# Designing a nanobody against UPF0311 protein HOC_18494

The target is the bacterial UPF0311 protein HOC_18494, possibly a single domain of it. The binder is a 125-residue nanobody.

Target sequence: MQLVPLLTFRNELAAVQPIGDTPFGHRITYIIGEGRFEGERLRGRILPGGGDWMIKGANGLARLDVRKTFATDDDALIHVTYTGLYKFNDEVDARLAAGHDCEFGETLFLSQMQFETSHPEYAWLNETLAIGEGRETRTGVEYRVFAIDPLLQ

Starting nanobody: QVQLVESGGGSVQAGGSLRLSCAASGYTVSTRNNGWFRQAPGKEREGVAALVPKSGNTYYADSVKGRFTVSLDNAKNTVYLQMNSLKPEDTALYYCAAGPPGFYDVYDPSNYDYWGQGTQVTVSA

Modelled complex:
Amino acid sequence: MQLVPLLTFRNELAAVQPIGDTPFGHRITYIIGEGRFEGERLRGRILPGGGDWMIKGANGLARLDVRKTFATDDDALIHVTYTGLYKFNDEVDARLAAGHDCEFGETLFLSQMQFETSHPEYAWLNETLAIGEGRETRTGVEYRVFAIDPLLQ
Amino acid sequence: QVQLVESGGGSVQAGGSLRLSCAASGYTVSTRNNGWFRQAPGKEREGVAALVPKSGNTYYADSVKGRFTVSLDNAKNTVYLQMNSLKPEDTALYYCAAGPPGFYDVYDPSNYDYWGQGTQVTVSA
Repeated sequence: MQLVPLLTFRNELAAVQPIGDTPFGHRITYIIGEGRFEGERLRGRILPGGGDWMIKGANGLARLDVRKTFATDDDALIHVTYTGLYKFNDEVDARLAAGHDCEFGETLFLSQMQFETSHPEYAWLNETLAIGEGRETRTGVEYRVFAIDPLLQ
Repeated sequence: QVQLVESGGGSVQAGGSLRLSCAASGYTVSTRNNGWFRQAPGKEREGVAALVPKSGNTYYADSVKGRFTVSLDNAKNTVYLQMNSLKPEDTALYYCAAGPPGFYDVYDPSNYDYWGQGTQVTVSA
């Protein structure tokens, strides 16, 4: 198998709902705002109203749990689901709090992604698994997303 | 609508402590970035401390690290600034502020939407 570029996306954070320390970990719900995605085969908007039901465990390690909707420029709707790992990092957090972006690879920020759509032009996404590499931006997140090509015969 | 009211200022000798309070109404303190700023006579307003819900972390200007602590009380919808080991150079009018949630320059006053009226802190030698 090999990784093949699929798309990049960037979205804003619309709200934060800090549930706090629970018996299951430190929970923060992020409400996803608007954004855009772009790749060779598809491009469009990220619709507001998605969420990340993040839970932070020990040593700054967090599990991400995200659902959102992509709307292509030609009006297809794609349900996007991903889970992942993020490592909170004091040096990265300090740069962000000083108004700087961070770059890809400055901390653990990886997700596994799936897609679902009924639109015929994008039905190939229903059979696509992808990996995303993320970075924090000042107002949200940016991802580079790679499809897993199984190299079937 | 949204209001922020500071209290707890006053005069103290160097080495002393004060706790400032910022009572908020019209929003829930845990859902926004909350910052503390100060302005000494003849100087520009500077960011001192902030609490960022996106990470759950607190941030401090170098001049106050280890001496100041920002915290929340959700039951009272109040933000606190605990100031220890105060120095004469900490003398200023102190403001609390609230801004949108996110990662941005927390020390830049232009990133905050709502402000209190300020409370005076005076530290004598």

The site spans target strands carrying Leu13, Val16, Tyr30 and Glu136, a helix carrying Asp93, Leu96 and Ala97, and loops carrying Phe88 and Arg138. Numbering is sequential along each chain, not by an antibody scheme. However believable, all structures and binding effects here are computed rather than measured.

Mutations are always in the nanobody. Each variant is built on and compared with the running best, initially the starting design.

## Variant 1

Problem: What does p.Pro53Ala do in CDR2?

Solution: It ranks better and becomes the running best. Proline only grazes target Val16 and Ile28, whereas alanine packs against Val16, perhaps because removing the ring lets the loop settle. The gain comes despite binder Ser55 losing its hydrogen bond to target Lys56, and binder Phe103 its packing on target Arg138.

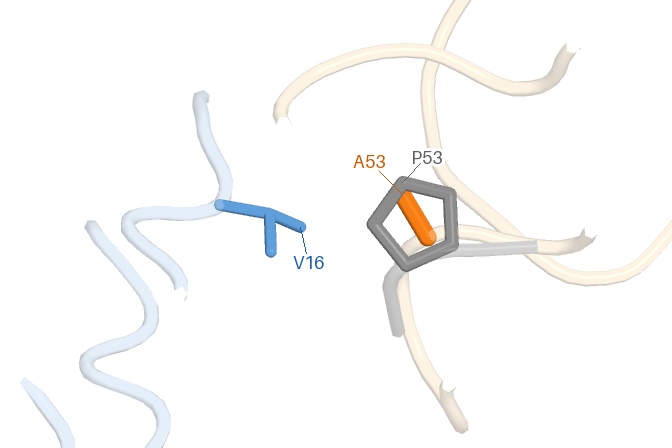
p.Pro53Ala beside target Val16, with the old side chain gray, the new one orange and target residues blue. Dashes in these pictures mark polar contacts in a single prediction; the text counts only contacts that most of the models share.

## Variant 2

Problem: How do p.Tyr104Ile and p.Tyr107Ser fare together in CDR3?

Solution: The pair ranks worse and is dropped. Ile104, like tyrosine, skims target Leu96 to Gly99, while Ser107 gives up a faint contact with target Ala97. Binder Tyr59 also stops packing on target Asp93 and Ala97. The tyrosines may support that packing indirectly, but their roles cannot be separated.

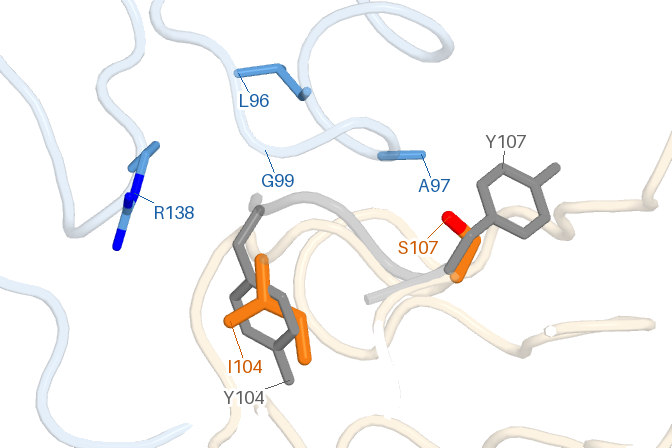
p.Tyr104Ile and p.Tyr107Ser with target Leu96, Ala97, Gly99 and Arg138.

## Variant 3

Problem: What follows from p.Phe103Arg in CDR3?

Solution: The calculation strongly disfavors it. Phenylalanine packs on target Leu96 and Glu136; with arginine, the nanobody cannot be placed reliably. A flexible, charged side chain probably substitutes poorly for the nonpolar ring, even with an acid nearby.

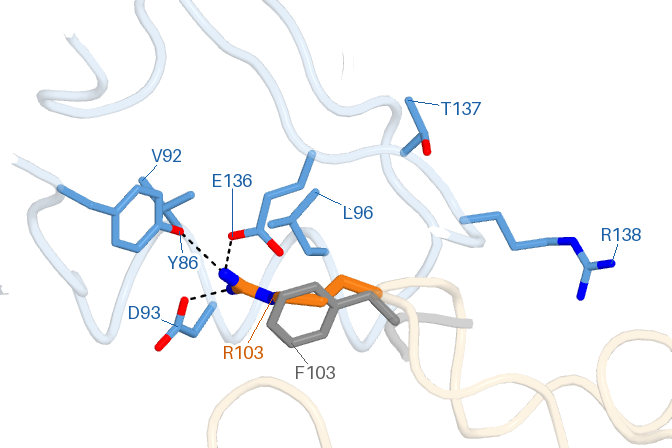
p.Phe103Arg with target Asp93, Leu96, Glu136 and Arg138.

## Variant 4

Problem: How does p.Tyr104Asp in CDR3 compare?

Solution: It ranks about the same and is not kept. Tyrosine's light contacts give way to a hydrogen bond between the backbones of Asp104 and target Arg138. Binder Pro101, Phe103 and Asp105 gain packing on target Ala15, Asp93 and Gly99, respectively. These contacts do not explain the unchanged standing.

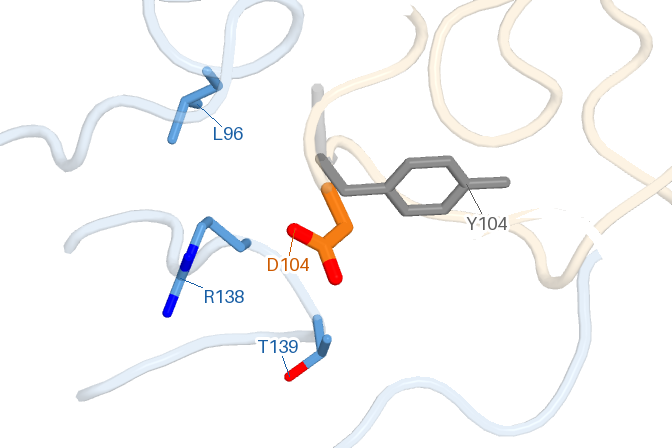
p.Tyr104Asp with target Leu96, Arg138 and Thr139.

## Variant 5

Problem: What happens with p.Asn57Asp in CDR2 plus p.Val106Pro in CDR3?

Solution: This variant ranks far worse. Beforehand, Asn57 hydrogen-bonds to target Asp93, and Val106 packs on target Ala97 and bonds to it backbone to backbone. Afterward, the binding position is uncertain. Aspartate may repel Asp93, and proline has no backbone NH to donate; either or both could be responsible.

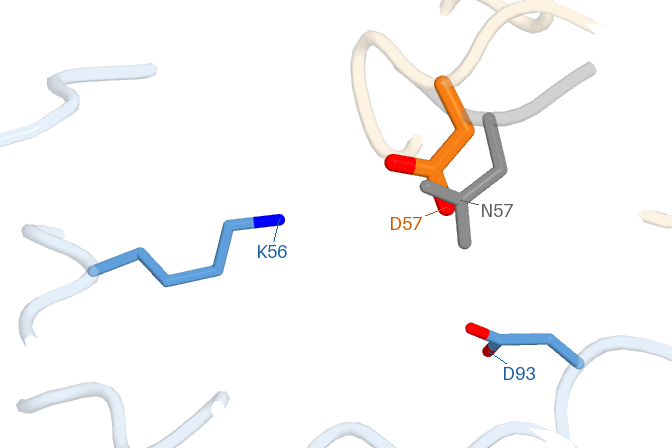
p.Asn57Asp with target Lys56 and Asp93.

## Variant 6

Problem: Where does p.Gly102Leu in CDR3 rank?

Solution: It ranks worse. Glycine hardly meets target Leu13 and Arg138, while leucine packs on Leu13 and Ala15, and binder Ser55 regains its bond to target Lys56. However, binder Phe103 loses its packing on target Glu136, suggesting that the added bulk or stiffness disturbs this neighbor.

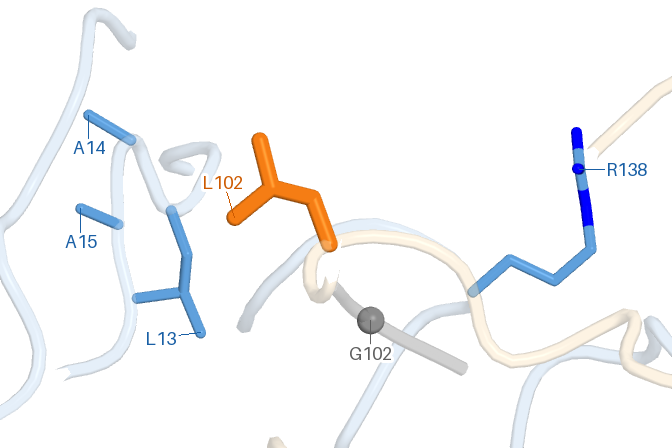
p.Gly102Leu with target Leu13, Ala15 and Arg138.

## Variant 7

Problem: What is the effect of p.Tyr104Arg in CDR3?

Solution: The ranking is essentially unchanged, so the running best stays. Arginine brushes the same target stretch as tyrosine, plus Arg138 and Thr139, and binder Pro101 gains packing on target Ala15. Since either charge is tolerated, this side chain probably contributes little.

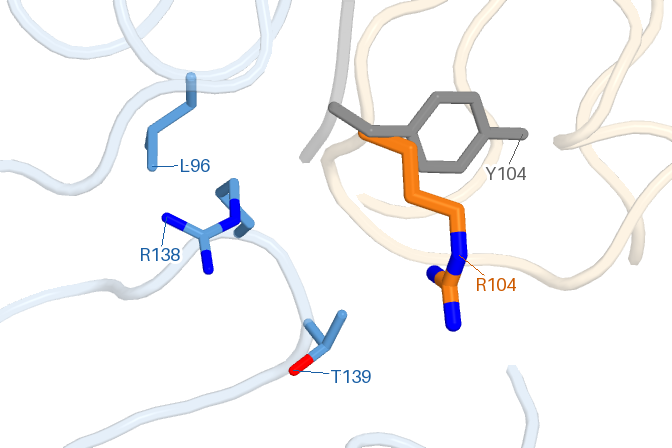
p.Tyr104Arg with target Leu96, Arg138 and Thr139.

## Variant 8

Problem: How does p.Phe103Glu in CDR3 fare?

Solution: It is heavily disfavored by the calculation. The ring that packs on target Leu96 and Glu136 is gone, and no dependable complex emerges. Glutamate may repel Glu136, but arginine's similar result points to loss of the ring as the likelier common cause.

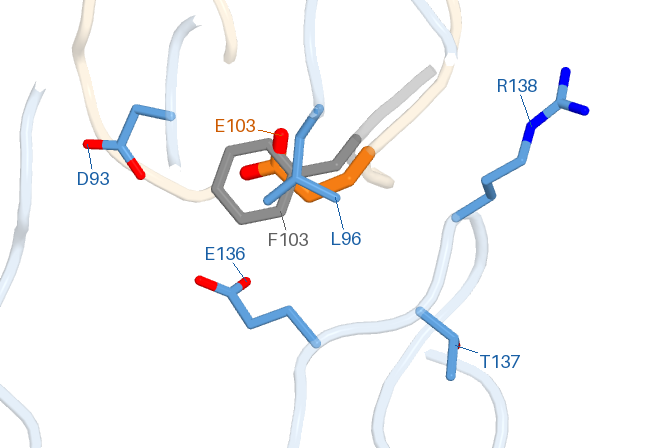
p.Phe103Glu with target Asp93, Leu96, Glu136 and Arg138.

## Variant 9

Problem: What does p.Lys54Ala do in CDR2?

Solution: The design ranks far worse. Lys54 packs on target Leu13 and Tyr30, bonds through its backbone to Tyr30, forms a salt bridge with target Glu136 and hydrogen-bonds to the backbone of target Gly140. With alanine, no trustworthy placement is found. Lysine's long chain and charged tip likely anchor the loop.

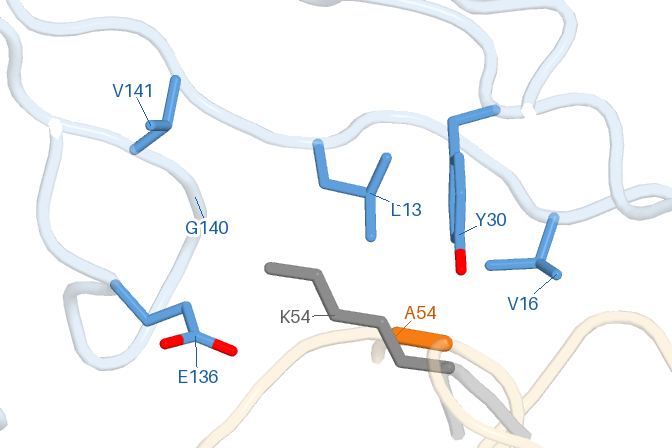
p.Lys54Ala with target Leu13, Tyr30, Glu136 and Gly140.

## Variant 10

Problem: What comes of p.Thr31Met in CDR1 plus p.Phe103Tyr in CDR3?

Solution: The calculation favors the pair, and both mutations enter the running best. Met31 stays peripheral, adding target Gln17 to threonine's glancing contacts with Val16 and Pro18. Tyr103 preserves ring packing on target Leu96 and Glu136 and shows a backbone-to-backbone hydrogen bond with target Arg138. Neither mutation can be credited alone.

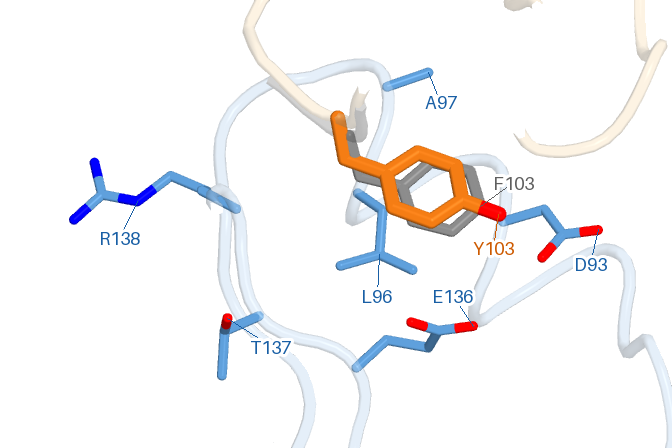
p.Phe103Tyr with target Leu96, Glu136 and Arg138.

## Variant 11

Problem: How does p.Ser30His in CDR1 compare?

Solution: It ranks worse. Serine and histidine both pack on target Pro18, so the larger side chain finds no new partner. The contacts leave the decline unexplained.

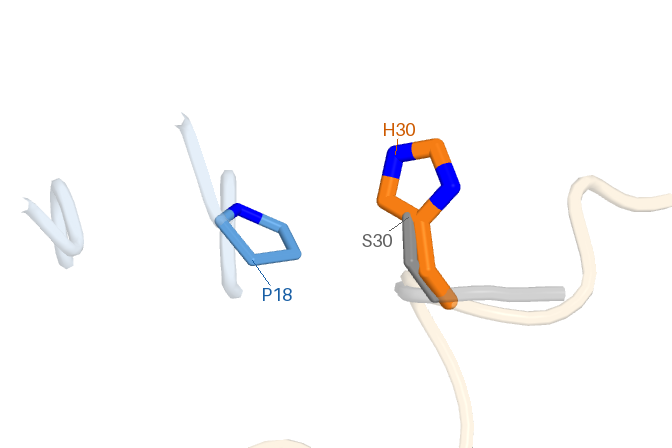
p.Ser30His beside target Pro18.

## Variant 12

Problem: What follows from p.Ala53Val in CDR2?

Solution: Valine is disfavored by the calculation. It packs on target Val16 as alanine does, but binder Pro101 loses its own packing there. The branched side chain may crowd a spot shared by CDR2 and CDR3.

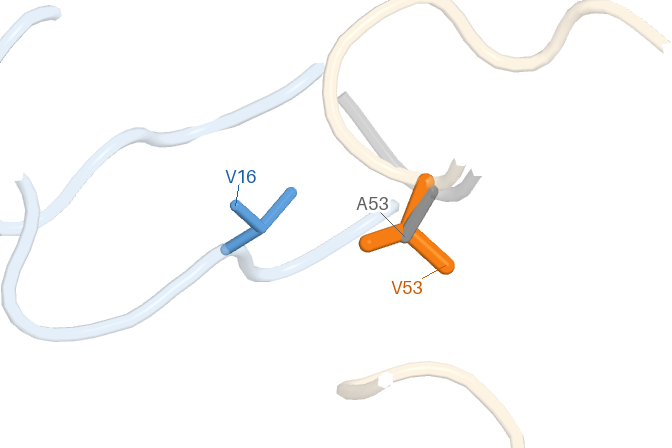
p.Ala53Val beside target Val16.

## Variant 13

Problem: Where do p.Ala53Ile in CDR2 and p.Tyr103Met in CDR3 rank together?

Solution: They rank far worse. The running best has Ala53 against target Val16 and Tyr103 against target Leu96 and Glu136, with a backbone bond to Arg138; the variant has no reliable docked arrangement. Crowding at 53 and loss of the ring at 103 both fit earlier results, but their shares are unknown.

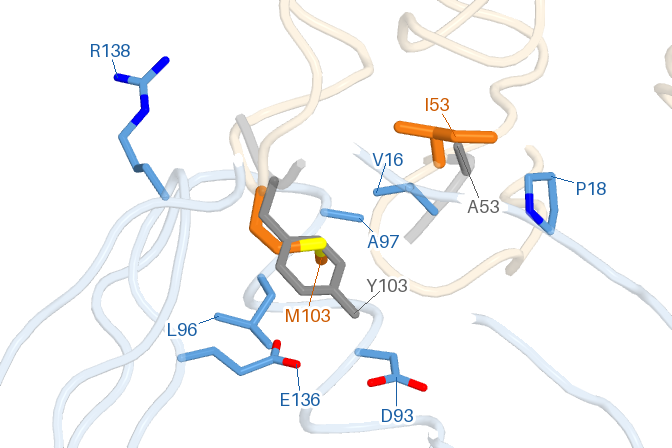
p.Ala53Ile and p.Tyr103Met with target Val16, Leu96, Glu136 and Arg138.

## Variant 14

Problem: What is the effect of p.Ser55Asn in CDR2?

Solution: It ranks far better and becomes the running best. Serine has only slight contact with target Lys56 and Phe88, whereas asparagine packs on Phe88, plausibly because its longer, flat amide reaches the ring. Binder Ser30 no longer packs on target Pro18, and binder Asn57 loses its bond to target Asp93, so neither contact appears essential.

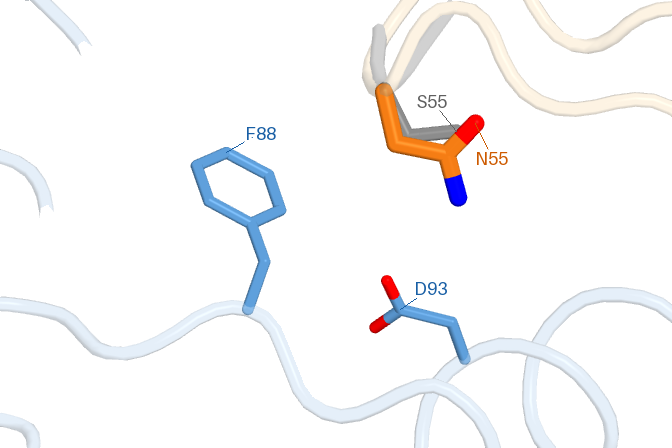
p.Ser55Asn with target Phe88 and Asp93.

## Variant 15

Problem: What happens with p.Asp105Met in CDR3?

Solution: The calculation strongly disfavors it, and it is not kept. Aspartate packs on target Ala98, methionine on target Gly99 instead. Binder Asn57 recovers its bond to target Asp93, but binder Tyr103 loses its packing on target Glu136. As with p.Gly102Leu, a nearby change may be unseating the ring.

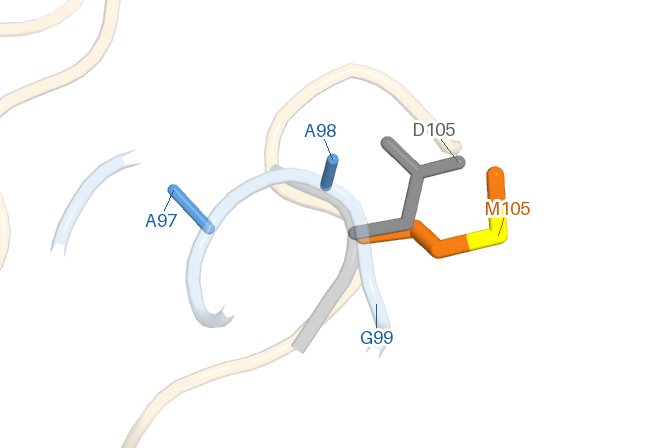
p.Asp105Met with target Ala97, Ala98 and Gly99.

## The final design

Variant 14 is the overall best, carrying p.Thr31Met, p.Pro53Ala, p.Ser55Asn and p.Phe103Tyr. It ranks far better than the start and has a confidently predicted interface, though whether it really binds is unknown.

Final nanobody: QVQLVESGGGSVQAGGSLRLSCAASGYTVSMRNNGWFRQAPGKEREGVAALVAKNGNTYYADSVKGRFTVSLDNAKNTVYLQMNSLKPEDTALYYCAAGPPGYYDVYDPSNYDYWGQGTQVTVSA

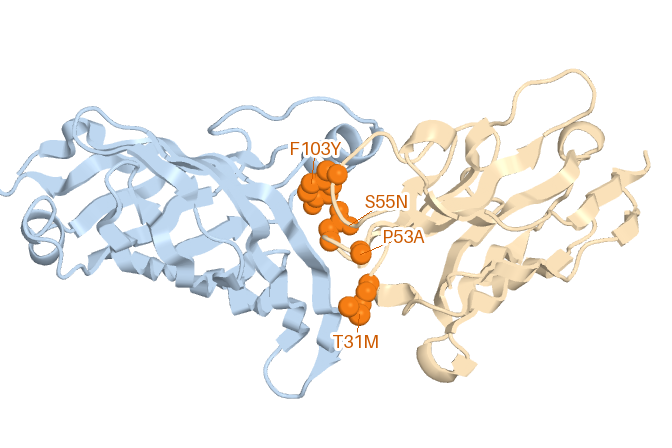
The final complex, with the target pale blue, the binder pale orange and side chains that differ from the start as orange spheres.

## What this target wants

In the binder's CDR2, the predictions favor small alanine at 53 against target Val16, lysine at 54 reaching target Leu13, Tyr30, Glu136 and Gly140, and asparagine at 55 against target Phe88. In CDR3, they favor an aromatic ring at 103 on target Leu96 and Glu136, with glycine at 102 and short, polar aspartate at 105. Binder Tyr59 and Val106 rest on the target helix, and Pro101 on target Val16, though none is mutated alone. Position 104 accepts either charge.

The predictions argue against branched bulk at 53, alanine at 54, charge at 103, histidine at 30, and large nonpolar side chains at 102 or 105. New contacts appear to be a poor trade when they unsettle the ring at 103.